The starting design is a 125-residue nanobody set against a largely helical face of its target, an anti-sigma factor antagonist from Bacteroidales. All structures and binding outcomes here are computed, and none is measured.

Target sequence: MEKYEIHSVGSVLDSNTSGDEQAKIVALIEQGHSVALDLSGCSYVSSAGLRVMLYAFKLAKAKSRDVCLVGVSQEVKDVMHMTGFDKFFRFYQTLDELSQP

Starting nanobody: QVQLQESGGGLVQAGGSLRLSCTTSGFLSDNTIISWFRQAPGEEREFVGAIDVEGGSTDYADSVEGRFTISRDNAKNTFYLQMNSLKTEDTAVYYCARLDLGSSSSSIWEIYDVWGQGTQVTVSS

Backbone model:
Amino acid sequence: MEKYEIHSVGSVLDSNTSGDEQAKIVALIEQGHSVALDLSGCSYVSSAGLRVMLYAFKLAKAKSRDVCLVGVSQEVKDVMHMTGFDKFFRFYQTLDELSQP
Amino acid sequence: QVQLQESGGGLVQAGGSLRLSCTTSGFLSDNTIISWFRQAPGEEREFVGAIDVEGGSTDYADSVEGRFTISRDNAKNTFYLQMNSLKTEDTAVYYCARLDLGSSSSSIWEIYDVWGQGTQVTVSS
Repeated sequence: MEKYEIHSVGSVLDSNTSGDEQAKIVALIEQGHSVALDLSGCSYVSSAGLRVMLYAFKLAKAKSRDVCLVGVSQEVKDVMHMTGFDKFFRFYQTLDELSQP
Repeated sequence: QVQLQESGGGLVQAGGSLRLSCTTSGFLSDNTIISWFRQAPGEEREFVGAIDVEGGSTDYADSVEGRFTISRDNAKNTFYLQMNSLKTEDTAVYYCARLDLGSSSSSIWEIYDVWGQGTQVTVSS
């Protein structure tokens, strides 16, 4: 069972916020953690935000860790599906689901 | 100015195999992902699979998992889509596309900034 450090993403993940978010997420991965990105409070993800998420996933995978996504809106999921990005991530509706096998 | 060109499409019978090539020109950084998409007439473009240039890790759509394999040649200028156990529903125009994680973009639907022109695959019953 994967144990995740929870990181809550703010209301917007775009080019203005993505640098700070990337630094926080990368720090968790560099400490050896898998990370659950809680997007339940996030209403908008730009291409810069998607790049941060995929970069974090790639870094985690290199360390045999994972990045998963929690509470992603259907609108964001639809755009991720168009780009194929949904295939990189596991999606959960709520944080409670992270403790299930 | 990266350019992509697909080749290797054609007519094949169901159960058969076909190998598509995506030839790149220009520099591809280690932050590059090369993805394959397909589009059947009257349908939306569908993700097929992707390869992360760094390390060669691959991912596939559920509909092709176990049948299609993406690889890269040693010269690092050509990516392959090996398609096995082909079905009539695999009939489509196949595209390769480039995403560079190190570049910036203002639009989520422009995240793949380079596309090939496509190659037709037709699977007959």

Numbering runs sequentially along each chain, without an antibody scheme. In the binder's CDR3 loop, Leu99, Leu101, Ile108, Ile111 and Tyr112 cover a mostly nonpolar patch that includes target Leu50, Leu54, Val79, Thr83 and Phe85. Asp52 in CDR2 forms a salt bridge with target Lys58, and framework Asp62 pairs with target Lys87. Each candidate edits the running best, which at first is this design.

Is binding enhanced by Ser104 to Thr with Ile111 to Val? In CDR3, Ser104 has no lasting contact, while Ile111 rests on target Leu50, Thr83 and Phe85.

Prediction: No, it is essentially unaltered, and neither edit is kept. Thr104 grazes target Arg51, and Val111 lies against target Ser47 and Phe85. A smaller hydrophobic side chain seems adequate at 111.

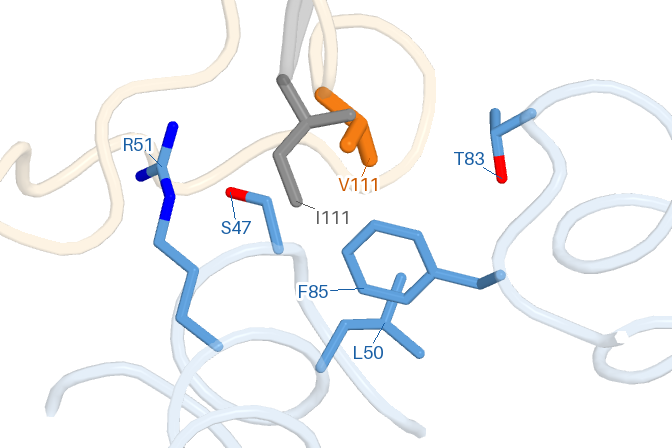
Ile111 to Val near target Ser47, Leu50, Thr83 and Phe85, with the old side chain gray, the new one orange and target residues blue. In every panel, a dashed line is a polar contact in that particular model; the description keeps to bonds found in a majority of the models.

Is Ile33 to Thr with Leu101 to Arg likely to harm binding? Ile33 in CDR1 touches target Leu54, and Leu101 in CDR3 covers target Arg51 and Leu54.

Prediction: Yes, likely harmful, so the pair is dropped. The candidate cannot be placed reliably on the target. Both edits may remove nonpolar cover from target Leu54, and target Arg51 may repel the new arginine.

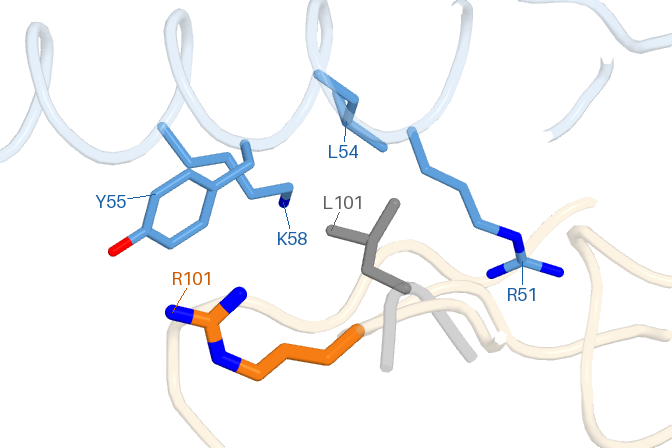
Leu101 to Arg beside target Arg51, Leu54, Tyr55 and Lys58.

Can Asp100 to Pro be regarded as beneficial for engaging the target? This CDR3 aspartate only brushes target Arg51.

Prediction: No, it is detrimental and is discarded. No dependable pose emerges. Proline restricts the backbone and removes its amide hydrogen, so it may distort the loop between binder Leu99 and Leu101.

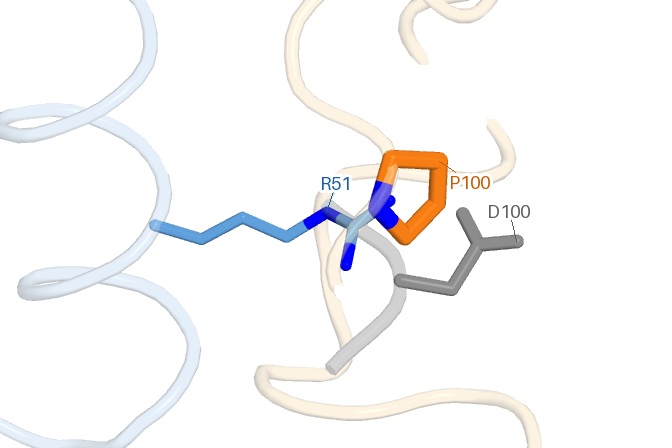
Asp100 to Pro with target Arg51.

Do Asp59 to Asn and Tyr112 to Arg make a better or a worse binder? Asp59 in CDR2 meets target Phe88. Tyr112 in CDR3 lies on target Thr83 and Phe85 and hydrogen-bonds to the Thr83 backbone.

Prediction: A worse binder, and the running best stands. Its placement is uncertain. Losing the aromatic ring could be costly, as could a more positive charge facing a lysine-rich surface.

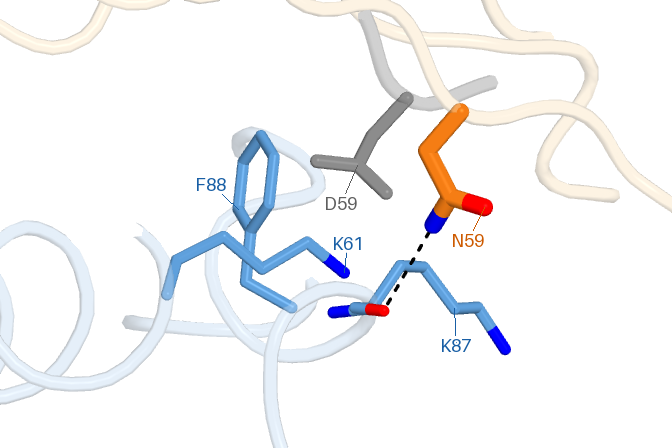
Asp59 to Asn near target Lys61, Lys87 and Phe88.

Is Asp30 to Tyr predicted to strengthen or weaken binding? This CDR1 residue hydrogen-bonds through its backbone to target Lys58.

Prediction: Neither; binding stays about the same, and Asp30 remains. Tyr30 only skims target Lys58, while binder Trp109 gains contact with target Met82. The new ring apparently finds little to rest on.

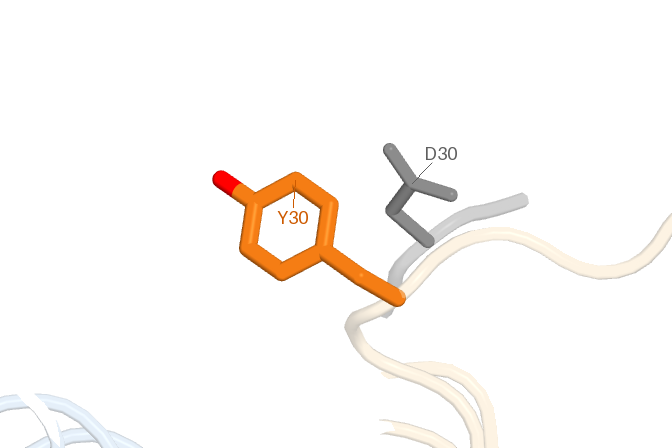
Asp30 to Tyr, with no target residue close enough to draw.

Does Ser104 to Gly with Ile108 to Thr weaken or strengthen binding? In CDR3, Ser104 has no regular partner, and Ile108 sits against target Val79.

Prediction: Neither; it holds steady, and the edits are left behind. Gly104 brushes target Arg51, and Thr108 hydrogen-bonds to the backbone of target Ser47. That bond may offset the lost nonpolar contact.

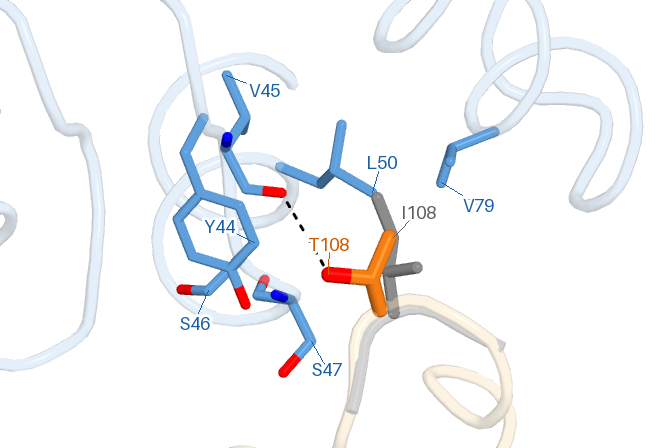
Ile108 to Thr among target Ser46, Ser47, Leu50 and Val79.

Is binding enhanced by Glu54 to Tyr with Ser105 to Glu? Glu54 in CDR2 grazes target Lys58, and the backbone of Ser105 in CDR3 hydrogen-bonds to target Ser47.

Prediction: No, it is essentially unaltered, so neither edit stays. Tyr54 finds no stable contact, while Glu105 hydrogen-bonds to target Ser15. Binder Ser104 and Ser106 gain bonds to target Arg51 and Ser47, respectively. The polar contacts seem to rearrange without net benefit.

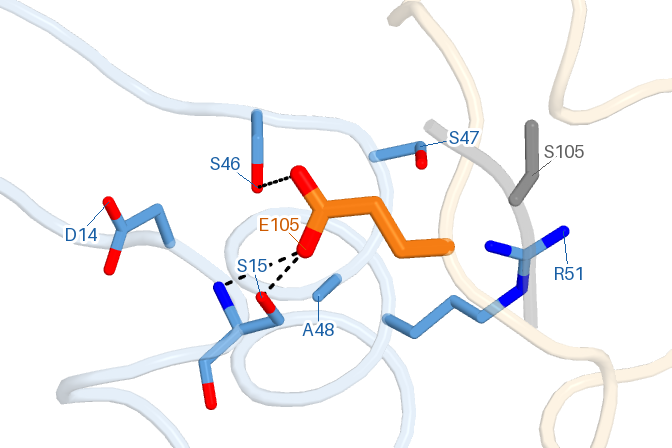
Ser105 to Glu near target Ser15, Ser47 and Arg51.

Is Asn31 to Leu with Trp109 to Met likely to harm binding? Asn31 in CDR1 just reaches target Lys58, and Trp109 in CDR3 just reaches target Val79.

Prediction: No, likely beneficial, and this becomes the running best. Leu31 settles against target Tyr55 and Lys58, and Met109 against target Met82. Binder Ile108 gains contact with target Ser47, while binder Ile111 leaves target Leu50. Turning glancing contacts into nonpolar packing probably helps, though this pair does not separate the contributions.

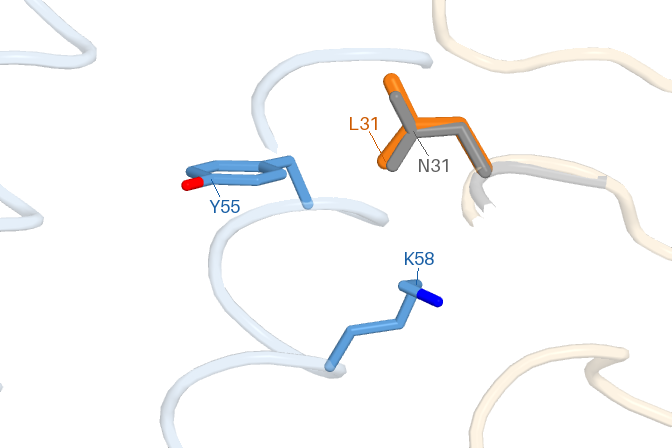
Asn31 to Leu beside target Tyr55 and Lys58.

Can Ser104 to Ala with Ile111 to Arg be regarded as beneficial? In CDR3, Ser104 now skims target Arg51, and Ile111 rests on target Arg51 and Phe85.

Prediction: No, it is strongly detrimental and is dropped. There is no trustworthy pose. Since other small residues are tolerated at 104, Arg111 is the likelier cause, bringing a long, positive side chain to a nonpolar site beside target Arg51.

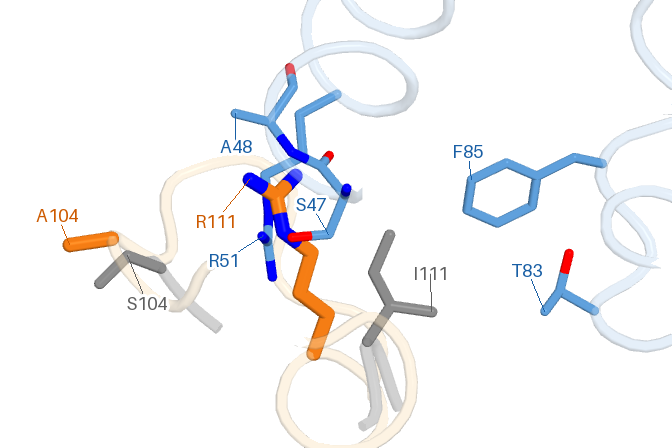
Ile111 to Arg and Ser104 to Ala, laid onto the earlier design's pose near target Ser47, Arg51 and Phe85.

Would Asp52 to Glu with Ser105 to Arg give a better or a worse binder? Asp52 in CDR2 forms a salt bridge with target Lys58, and Ser105 in CDR3 hydrogen-bonds to target Ser47 and Arg51.

Prediction: A worse binder, so both edits are set aside. The binding geometry is unresolved. The longer acid may misalign the salt bridge, or target Arg51 may repel Arg105.

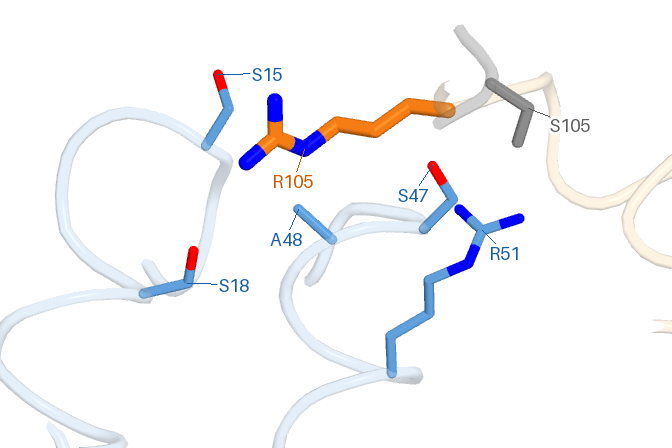
Ser105 to Arg, laid onto the earlier design's pose near target Ser15, Ser47 and Arg51.

Is Gly55 to Asp with Ser107 to Gly predicted to strengthen or weaken binding? Gly55 in CDR2 has no persistent contact, and Ser107 in CDR3 lightly touches target Ser47.

Prediction: It strengthens binding greatly, and both edits join the running best. Asp55 forms a salt bridge with target Lys61, as does binder Asp52, while Gly107 still only grazes target Ser47. Binder Met109 gains target Thr83, and binder Asp59 leaves target Phe88. Charge pairing is a plausible explanation, though glycine may also help CDR3 settle.

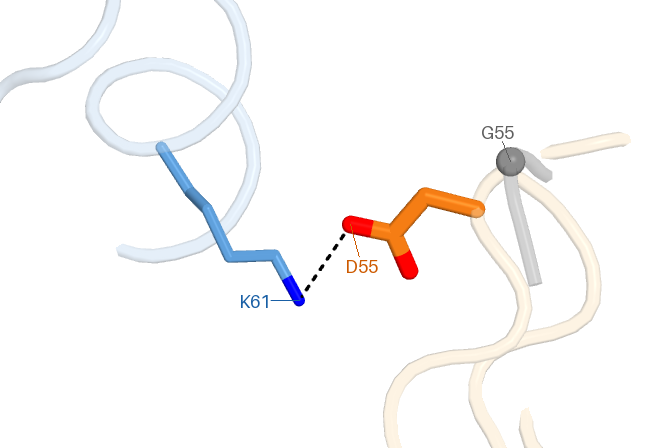
Gly55 to Asp with target Lys61.

Does Ser103 to Gly weaken or strengthen binding? This CDR3 serine hydrogen-bonds through its backbone to target Arg51.

Prediction: It strengthens binding and is carried into the running best. Gly103 makes the same bond, so the contacts do not explain the gain. Glycine may allow a more comfortable turn.

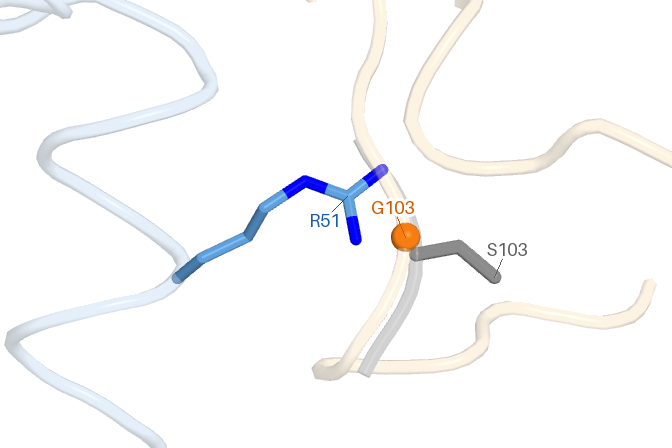
Ser103 to Gly with target Arg51.

Is binding enhanced by Ser105 to Gly? In CDR3, the serine's backbone bonds to target Ser47, and its hydroxyl to target Ser47 and Arg51.

Prediction: No, it is sharply diminished, and Ser105 stays. Gly105 retains only the backbone bond. Binder Asp30, Asp52 and Asp100 also lose their links to target Lys58, Lys61 and Arg51, respectively. A hydrogen-bonding side chain probably anchors this loop, a role the earlier glutamate could also fill.

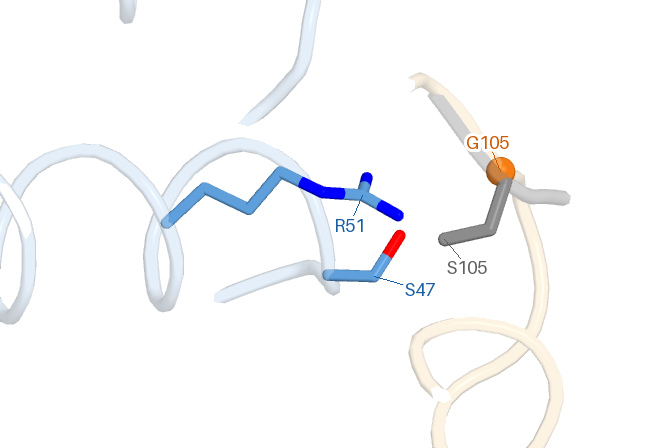
Ser105 to Gly beside target Ser47 and Arg51.

Is Ile33 to Met with Glu110 to Asp likely to harm binding? Ile33 in CDR1 now lightly touches target Leu54, Lys58 and Phe88, while Glu110 in CDR3 has no lasting contact.

Prediction: Yes, likely very harmful, and the pair is discarded. Met33 and binder Asp59 rest on target Phe88, binder Tyr112 gains target Phe85, and Asp110 has no steady partner. These added contacts leave the decline unexplained.

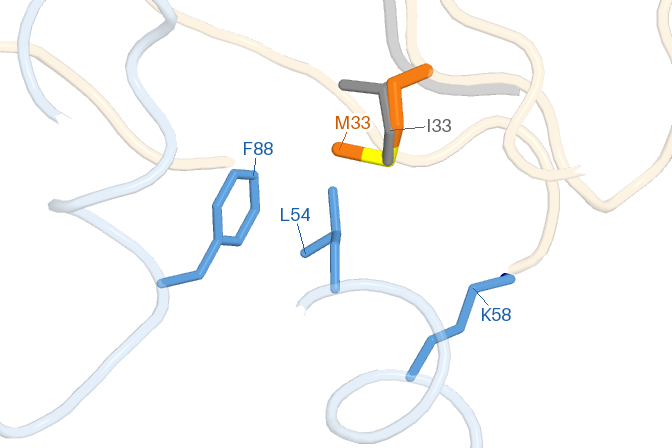
Ile33 to Met near target Leu54, Lys58 and Phe88.

Can Met109 to Trp, restoring the starting residue, be regarded as beneficial? This CDR3 methionine lies across target Met82 and Thr83.

Prediction: No, it is strongly detrimental, so Met109 remains. Trp109 keeps target Met82 but not Thr83. Contacts appear elsewhere, but binder Asp52 loses its salt bridge to target Lys61, and binder Asp30 its bond to target Lys58. The bulky ring may shift the whole nanobody, and this lone edit supports methionine's value in the present design.

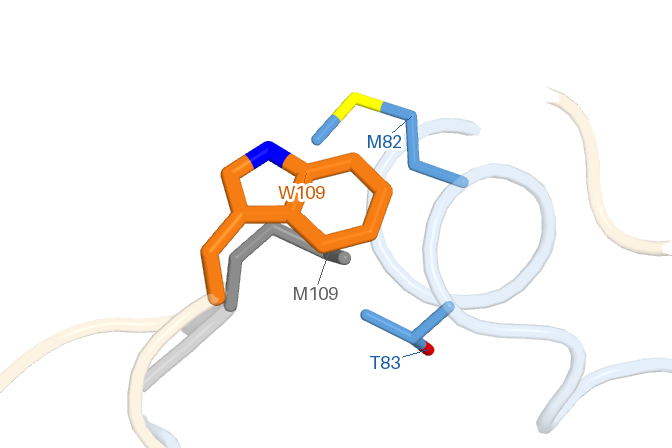
Met109 to Trp beside target Met82 and Thr83.

Does Glu110 to Asp alone make a better or a worse binder? This CDR3 glutamate has no consistent contact with the target.

Prediction: A worse binder, and Glu110 stays. Asp110 also lacks a partner, and binder Asp30 loses its backbone bond to target Lys58. Nothing local explains this, so the effect may be indirect. The decline is milder than when Met33 accompanies it, suggesting that Met33 carries its own cost.

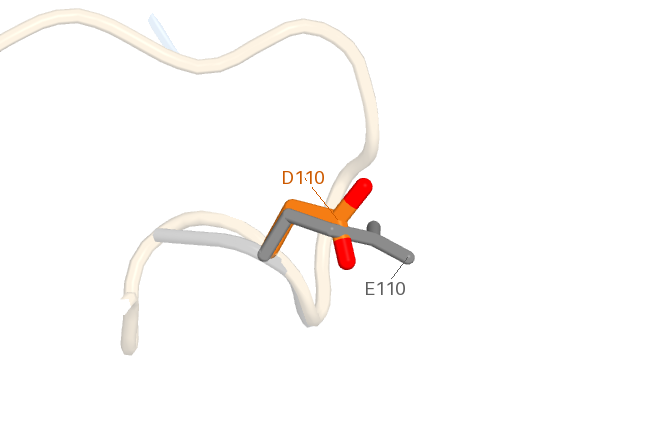
Glu110 to Asp, with no target residue near enough to draw.

Is Met109 to Trp with Ile111 to Val predicted to strengthen or weaken binding? In CDR3, Met109 covers target Met82 and Thr83, and Ile111 meets target Arg51 and Phe85.

Prediction: It weakens binding greatly, and neither edit is kept. Val111 retains both partners and adds a backbone bond to target Arg51. Trp109 again misses target Thr83, and binder Asp52 again loses target Lys61. Tryptophan is the likely cause, since it is similarly costly alone.

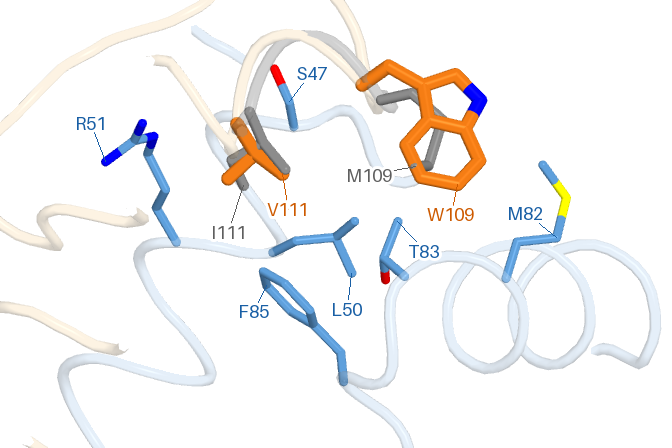
Ile111 to Val and Met109 to Trp near target Arg51, Met82, Thr83 and Phe85.

The overall best design carries Asn31 to Leu, Gly55 to Asp, Ser103 to Gly, Ser107 to Gly and Trp109 to Met. It is predicted to bind far better than the start, with a confidently modelled interface.

Final nanobody: QVQLQESGGGLVQAGGSLRLSCTTSGFLSDLTIISWFRQAPGEEREFVGAIDVEDGSTDYADSVEGRFTISRDNAKNTFYLQMNSLKTEDTAVYYCARLDLGGSSSGIMEIYDVWGQGTQVTVSS

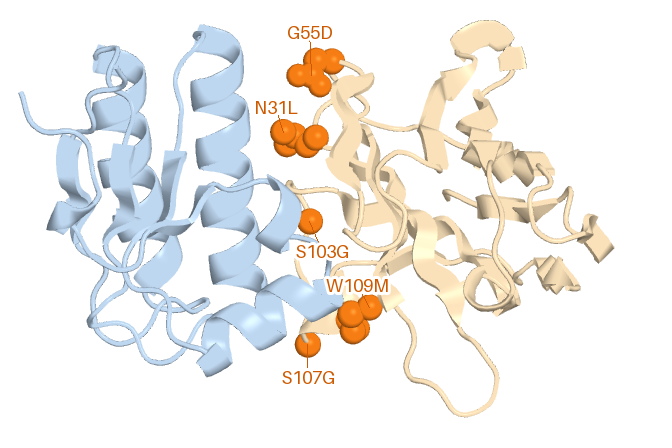
The whole final complex, with the target pale blue, the binder pale orange and side chains that differ from the start as orange spheres.

What does this target want from a binder? The predictions favor acids facing its lysines: binder Asp52, Glu54 and Asp55 around target Lys58 and Lys61, and binder Asp62 at target Lys87. They also favor nonpolar packing from binder Leu31, Leu99, Leu101, Ile108, Ile111 and Tyr112, with flexible Met109 over target Met82 and Thr83. Near target Ser47 and Arg51, they favor glycine at binder position 103 and a hydrogen-bonding serine at 105. Binder Leu31, Asp55 and Gly107 are supported only as members of pairs.

In the binder, the predictions argue against proline at 100, glycine at 105, tryptophan at 109 and shortening Glu110, even though it has no steady target contact. They also discourage adding positive charge against this basic face: every candidate with a new arginine is predicted to bind worse, although each carries a second edit.